An antibody approaching this site on the YkgJ family cysteine cluster protein, from a Spirochaetota bacterium, meets a chemically mixed surface. Lysines and an arginine lie among acidic groups, hydrophobic side chains and exposed backbone, so covering the greasy parts also means accommodating their polar neighbours. Every structure here is predicted, and every verdict on binding is computed from those models rather than measured.

The target: MIYHNGLNFECQKCGNCCSGIPGYVYLTIDEIKNIARYLGIKPDDFIKKYTLKVIINGEPRLSLIETQNFDCIFYSKNKGCEIYPVRPYQCRSFPFWPANLENHEAWIKVSRLCPGVNRGRYYSAEEIREILLKQPDYNMNYFR

The starting Fv: VH: QVQLQQSDAELVKPGASVKISCKASGYNFTYSLMHWAKQKPEQGLEWIGYIWTSDGETKYNEKFKGKATLTADKSSSTAYMQLNSLTSEDSAVYFCKRFAWVHWGQGTTLTVSS VL: DIQMTQSPASLSVSVGETVTITCRASENIDDYLAWYQQKQGKSPQLLVYAADKLEDGVPSRFSGSGSGTQYSLKINSLQSEDFGSYYCQHNDDGTLTFGGGTRLEIK

In silico complex, binder last:
Amino acid sequence: MIYHNGLNFECQKCGNCCSGIPGYVYLTIDEIKNIARYLGIKPDDFIKKYTLKVIINGEPRLSLIETQNFDCIFYSKNKGCEIYPVRPYQCRSFPFWPANLENHEAWIKVSRLCPGVNRGRYYSAEEIREILLKQPDYNMNYFR
Amino acid sequence: QVQLQQSDAELVKPGASVKISCKASGYNFTYSLMHWAKQKPEQGLEWIGYIWTSDGETKYNEKFKGKATLTADKSSSTAYMQLNSLTSEDSAVYFCKRFAWVHWGQGTTLTVSS
Amino acid sequence: DIQMTQSPASLSVSVGETVTITCRASENIDDYLAWYQQKQGKSPQLLVYAADKLEDGVPSRFSGSGSGTQYSLKINSLQSEDFGSYYCQHNDDGTLTFGGGTRLEIK
Repeated sequence: MIYHNGLNFECQKCGNCCSGIPGYVYLTIDEIKNIARYLGIKPDDFIKKYTLKVIINGEPRLSLIETQNFDCIFYSKNKGCEIYPVRPYQCRSFPFWPANLENHEAWIKVSRLCPGVNRGRYYSAEEIREILLKQPDYNMNYFR
Repeated sequence: QVQLQQSDAELVKPGASVKISCKASGYNFTYSLMHWAKQKPEQGLEWIGYIWTSDGETKYNEKFKGKATLTADKSSSTAYMQLNSLTSEDSAVYFCKRFAWVHWGQGTTLTVSS
Repeated sequence: DIQMTQSPASLSVSVGETVTITCRASENIDDYLAWYQQKQGKSPQLLVYAADKLEDGVPSRFSGSGSGTQYSLKINSLQSEDFGSYYCQHNDDGTLTFGGGTRLEIK
């Protein structure tokens, strides 16, 4: 495990993980409710206006939509993430995703994207393992 | 930083129409919900309606149907409210606001006087 | 339509006192409630959202509480800059409903 001695990370608020590159940001129903409440809209309106359904391994998930530039819809250059206090777990747990921690090459790849990787706060192996274990089950069968 | 800049105060005659603007900067205007509210002097706030800037979907308070018309222009990041058939009862400060709890414009004072 | 009853309508208090303002909804509003402060001639400023979440930059002497149909804004150790008007606001399916307001004045 590349994180057996821990890793360092601290968000530099650069926006690179939120802009310019296509990618899914998966959402649980509880996350949708929290974000919707933060914005002062109903969860159903949030789903209708800000999500799309994607099929992963035969199962449905909801993901945030993106702008035409592949930016997150809640990202702006002037403010960064507009929903930062309630951002999805996928965003909160970055860079500690299974794929980024798979091997040393994967970790180097994410460090080229994010200047906060290998800087700032120390995360022990135990902390990183807990972050990985808290990854939500995004498979949601709530469509009617 | 997020800013909602409203058009200047208006002095108009009864029976006229007015169009108040709310120009947004510092956030993604296209994917927003824009509300409008009215406040008469020494009185509380009254919701007029909203517009989803992405697709133009609107909803109005029944009191303002026929009085107010909400539009949005994505290319200029500006929301508009037109008020028709003005009377002295329309004299108030009008606010735009983004989403239910977030940012307010500075307000636009409308005075309807003969 | 949901009715919001805010009380008191006005309050005359001294600096240093603790103030509680209440909002009662005609039905359960599931914490979809905000509190605003408005100075004369200014736009409202958000204090609390989602019933009990303090907006960034708001002093910790402000707090929101409540659930269901009963909500409160509390101001501990009132400061001179806290005088003005206060409003609660509910959002139901995009419809905003405001409380009647509370004018907070120096005694």

HC and LC mark the antibody's heavy and light chains, each numbered sequentially, and unlabelled residues belong to the target. Each round is compared with the parent sequence, the best design up to that point.

The first round puts arginine in place of HC Tyr27 and phenylalanine in place of HC Tyr31, and is predicted to weaken binding. HC Arg27 finds a salt bridge to Asp71, while HC Phe31 keeps the tyrosine's contacts with Tyr50, Ile65 and Ile73. Nearby, HC Asn28 gains a hydrogen bond to the Ile73 backbone, but HC Gly26 loses its bond to Ser76. These exchanges do not clearly explain the setback.

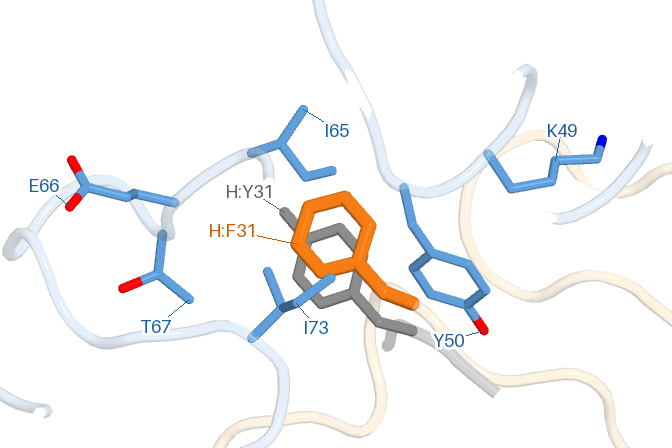
Phenylalanine in place of HC Tyr31, with the old side chain gray, the new one orange and target residues, including Tyr50, Ile65 and Ile73, blue. These views use one predicted model apiece and draw its polar contacts as dashes; the text counts only contacts that most of the models share.

Lysine in place of HC Asp55, with histidine in place of LC Tyr32, is expected to hurt badly. The aspartate pairs with Lys49 and the tyrosine lies against Arg37 and Lys42, but the variant cannot be placed reliably. Setting one lysine opposite another is a plausible cause, though the histidine may contribute.

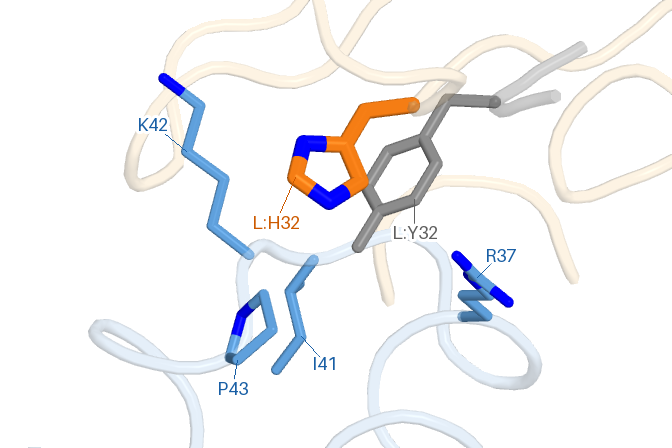
Histidine in place of LC Tyr32, beside Arg37, Ile41 and Lys42.

Isoleucine in place of LC Tyr49 is predicted to destabilize the complex severely. This framework tyrosine rests against Tyr38, and without it no convincing binding mode emerges. A branched aliphatic group probably cannot reproduce the ring's broad contact.

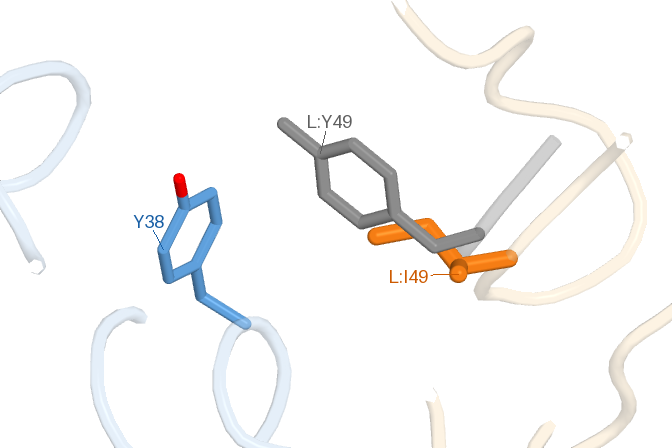
Isoleucine in place of LC Tyr49, next to Tyr38.

Asparagine in place of LC Asp31 is computed to be roughly neutral, and the parent sequence stays. Either residue only grazes Arg37, so the charge here seems to matter little.

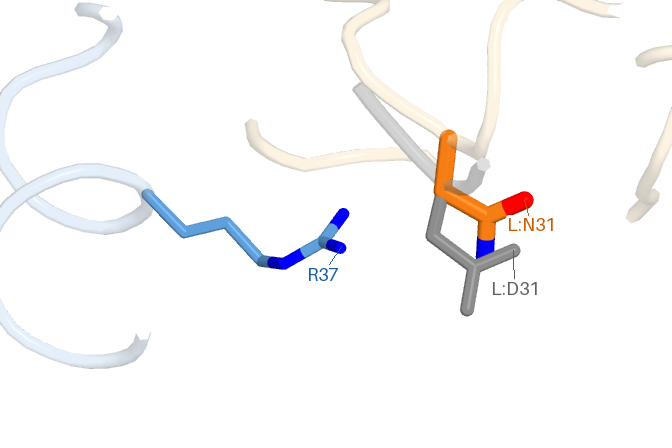
Asparagine in place of LC Asp31, near Arg37.

Glutamine in place of HC Tyr31, with threonine in place of LC Asp31, is predicted to impair binding. The variant's position is uncertain. Losing the ring that covers Ile65 and Ile73 is the likelier culprit, given how lightly LC Asp31 touches the target, but neither change is tested alone.

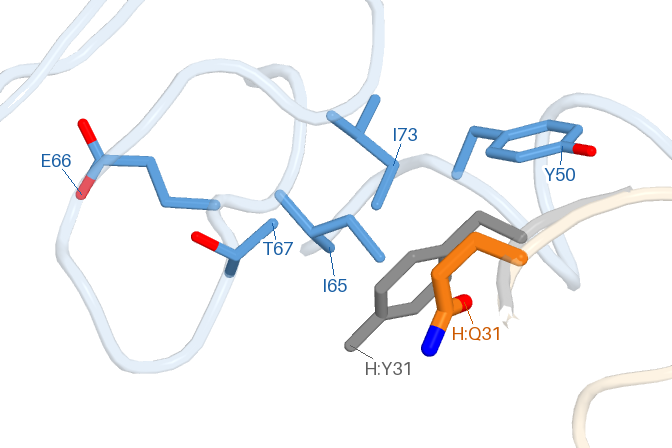
Glutamine in place of HC Tyr31, among Tyr50, Ile65 and Ile73.

Phenylalanine in place of HC Tyr27 is predicted to improve binding and enters the parent sequence. Both rings merely brush Ser76 and Glu82. The gains appear at LC Tyr32, which now lies against Gly40 and Ile41 and hydrogen-bonds to the Ile41 backbone. Removing the hydroxyl may let the Fv settle differently, but the local contacts offer no explanation.

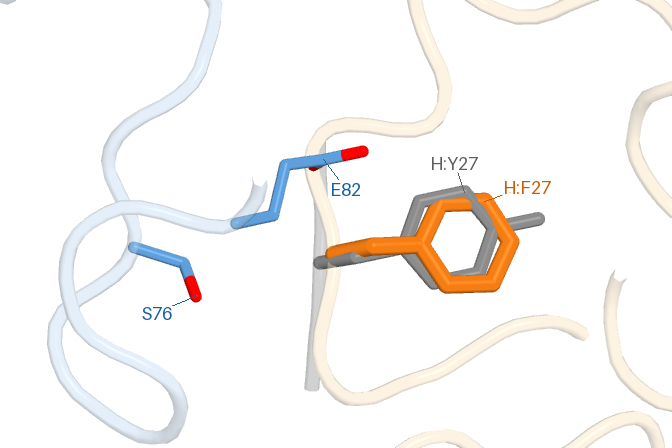
Phenylalanine in place of HC Tyr27, near Ser76 and Glu82.

Next come phenylalanine in place of HC Leu33 and serine in place of HC Trp52, a pair computed to be highly unfavorable. No dependable complex is obtained. The leucine only skims Ile41, whereas the tryptophan spans Ile41, Asp45, Lys49 and Tyr50. Serine would leave much of that surface bare, and the added phenylalanine could also crowd it.

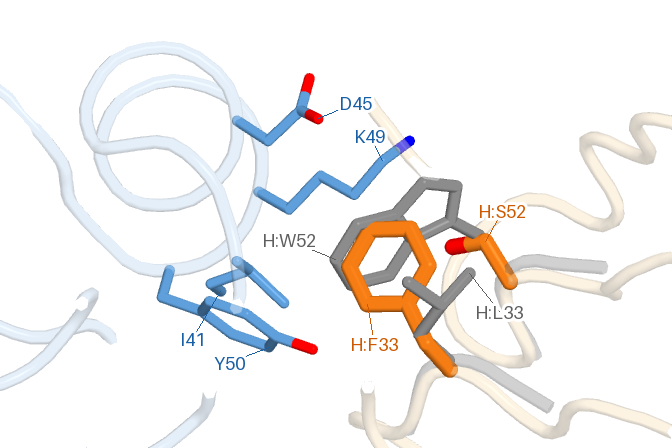
Serine in place of HC Trp52 and phenylalanine in place of HC Leu33, with Ile41, Asp45, Lys49 and Tyr50.

Tyrosine in place of HC Asp55, with asparagine in place of LC Tyr32, is predicted to weaken binding greatly. Again the antibody's placement is unresolved. The pair removes both a charge partner for Lys49 and the ring lying along Arg37 and Gly40 to Lys42, so blame cannot be divided.

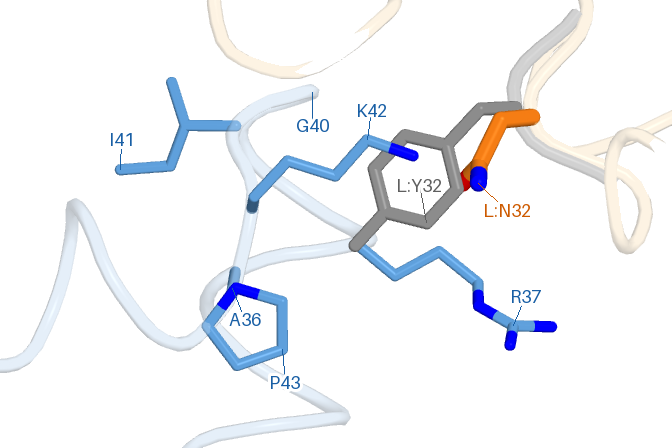
Asparagine in place of LC Tyr32, laid onto the parent sequence's pose beside Arg37, Gly40, Ile41 and Lys42.

Glycine in place of HC Ser54 and glutamate in place of LC Ala50 are expected to make little difference, and are not kept. HC position 54 has no persistent contact either way. The glutamate turns simple packing against Arg37 into a salt bridge, while contacts around Gly40 and Tyr50 reshuffle. The cost of stripping water from the charges may cancel their attraction.

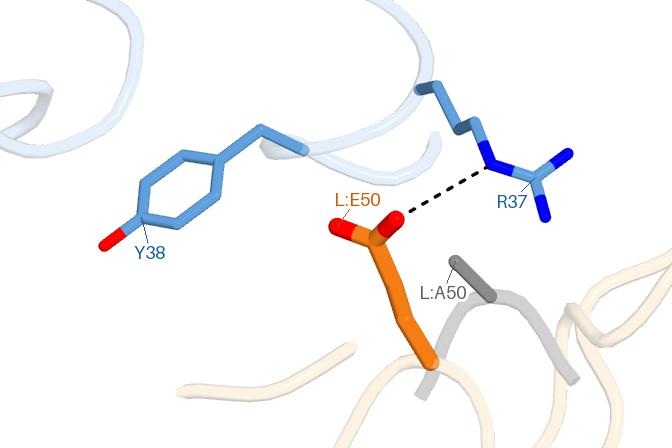
Glutamate in place of LC Ala50, with Arg37 and Tyr38.

Phenylalanine in place of HC Trp52 is predicted to impair binding sharply. The smaller ring still meets Lys49 and Tyr50 but no longer reaches Ile41 or Asp45, and the HC Asp55 salt bridge to Lys49 disappears. Aromaticity alone seems insufficient; the breadth of the indole probably matters, as the serine variant also suggests.

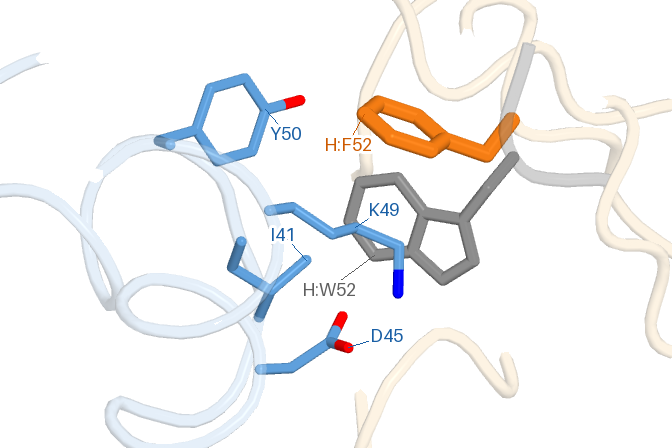
Phenylalanine in place of HC Trp52, facing Ile41, Asp45, Lys49 and Tyr50.

Tyrosine in place of HC Phe99, with aspartate in place of LC Asn91, is predicted to stabilize the complex, and both carry forward. The ring stays against Leu39 and Ile41, while its contact with Tyr50 becomes a hydrogen bond, as suits an added hydroxyl. LC position 91 trades a bond to the Gly40 backbone for one from its own backbone to Lys42, whose charge may favor the aspartate. HC Ala100 also gains a backbone bond to Gly40. Either change could be responsible.

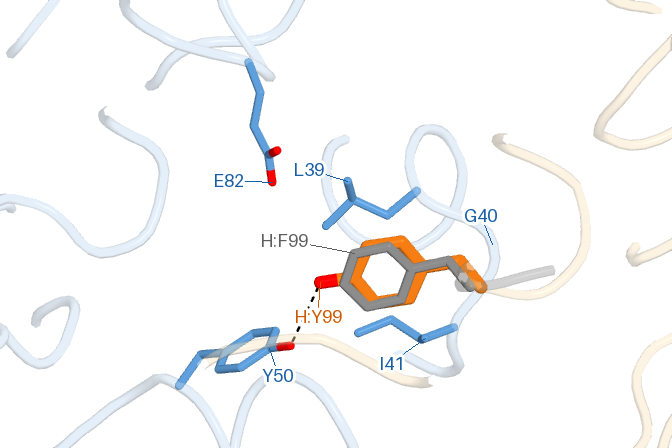
Tyrosine in place of HC Phe99, among Leu39, Gly40, Ile41 and Tyr50.

Isoleucine in place of HC Asn28 is expected to hurt. In the parent sequence, the amide hydrogen-bonds to the Ile73 backbone. Isoleucine nestles against Thr67 and Ile73 instead, which apparently does not repay leaving that backbone without its partner.

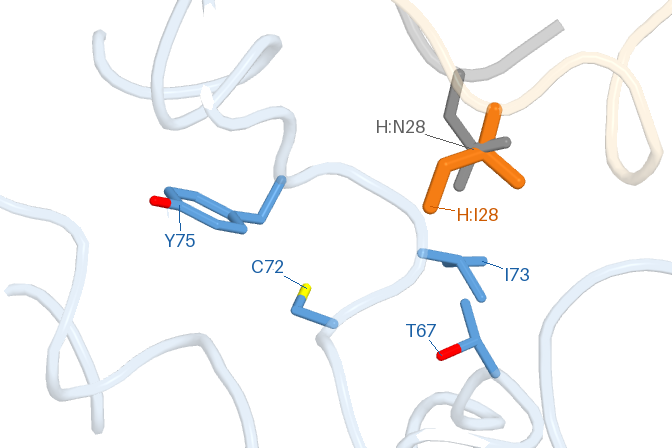
Isoleucine in place of HC Asn28, beside Thr67 and Ile73.

Asparagine in place of HC Tyr99 and phenylalanine in place of LC Tyr32 are computed to be strongly unfavorable, leaving no trustworthy model of the complex. The former gives up the ring against Leu39 and Ile41, and the latter the hydroxyl that bonds to the Ile41 backbone. Either loss could loosen the hold on this loop.

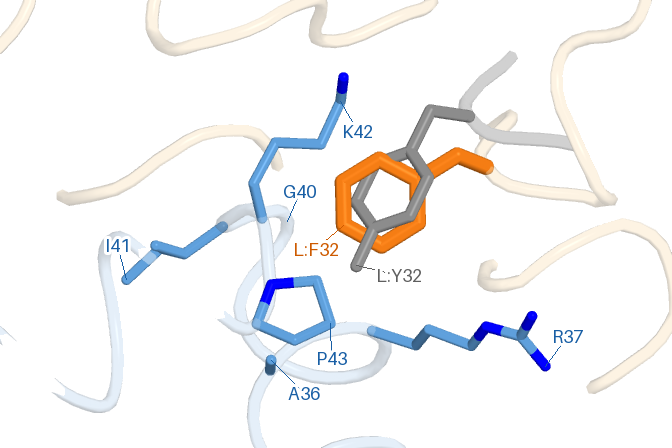
Phenylalanine in place of LC Tyr32, with Arg37, Ile41 and Lys42.

Glycine in place of HC Val102, with serine in place of LC Thr95, is predicted to strengthen binding, and the pair joins the parent sequence. The valine only just reaches Leu39, and neither the threonine nor either new residue has a lasting target contact. The contacts do not explain the gain, which may come from how the CDR3 loops sit.

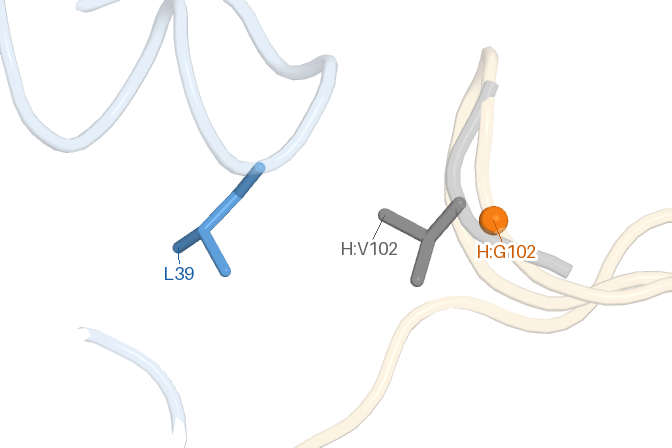
Glycine in place of HC Val102, near Leu39.

Glutamate in place of HC Asp55 is predicted to destabilize the complex substantially. The charge is the same, yet the longer side chain loses the Lys49 salt bridge. HC Trp52 slips off Ile41 and Asp45, and HC Ala100 loses its bond to Gly40, despite some new packing elsewhere. With lysine and tyrosine also faring poorly in paired changes, this position appears to need both the charge and the short reach of aspartate.

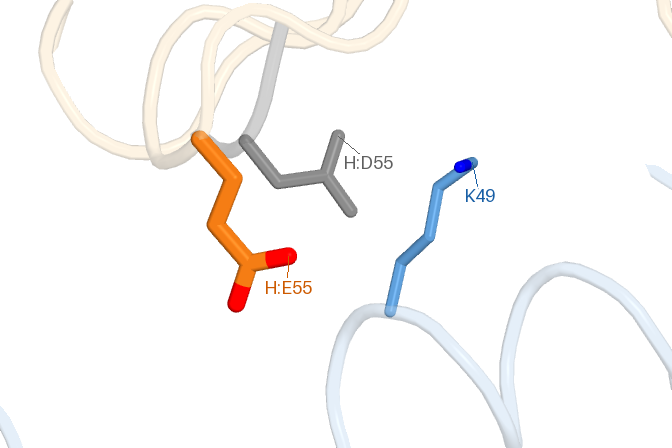
Glutamate in place of HC Asp55, opposite Lys49.

Glycine in place of HC Ser32, with leucine in place of HC Ala100, is expected to hurt considerably. The variant finds no well-defined seat. The serine makes only glancing contact with Tyr50, but the alanine sits backbone to backbone with Gly40, where leucine may not fit. A more flexible CDR-H1 could also contribute.

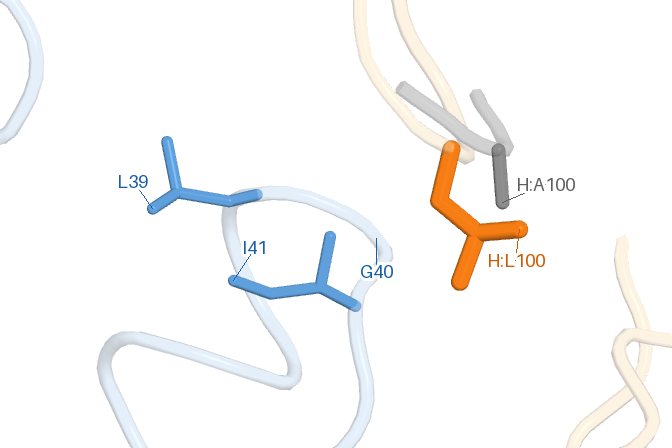
Leucine in place of HC Ala100, laid onto the parent sequence's pose beside Leu39, Gly40 and Ile41.

The best design overall carries HC Phe27, Tyr99 and Gly102 with LC Asp91 and Ser95. Its interface is modelled confidently, and it is predicted to improve binding greatly over the start.

Its sequence: VH: QVQLQQSDAELVKPGASVKISCKASGFNFTYSLMHWAKQKPEQGLEWIGYIWTSDGETKYNEKFKGKATLTADKSSSTAYMQLNSLTSEDSAVYFCKRYAWGHWGQGTTLTVSS VL: DIQMTQSPASLSVSVGETVTITCRASENIDDYLAWYQQKQGKSPQLLVYAADKLEDGVPSRFSGSGSGTQYSLKINSLQSEDFGSYYCQHDDDGSLTFGGGTRLEIK

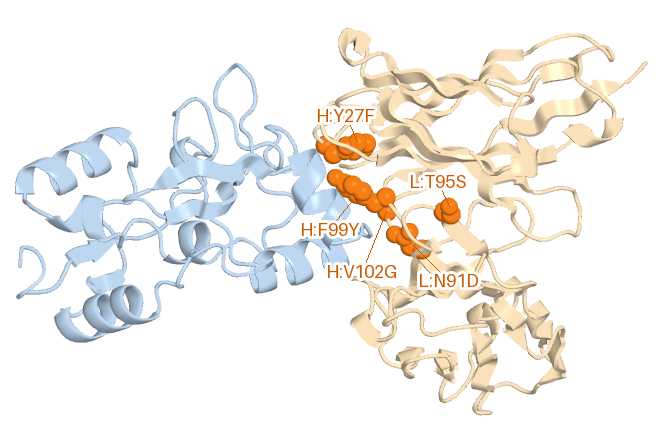
The final complex, with the target pale blue, the antibody pale orange and side chains that differ from the start as orange spheres.

For this target, the predictions favor broad aromatic cover with precisely placed polar groups. Single changes argue most clearly for tryptophan at HC 52 across Ile41 and Tyr50, tyrosine at LC 49 against Tyr38, aspartate at HC 55 facing Lys49, and asparagine at HC 28 for the Ile73 backbone. Phenylalanine is preferred to tyrosine at HC 27, for unclear reasons. Paired changes suggest keeping tyrosines at HC 31, HC 99 and LC 32, and a small residue at HC 100 against Gly40. Untested but present in the final model are HC Trp101, bonding to the Arg37 and Tyr38 backbone, and salt bridges from HC Glu57 to Lys48 and Lys49 and from HC Arg98 to Glu82. The models discourage shrinking the central rings, lengthening the acid at HC 55, trading a hydrogen bond to the target's backbone for hydrophobic contact, or counting on an extra salt bridge to help.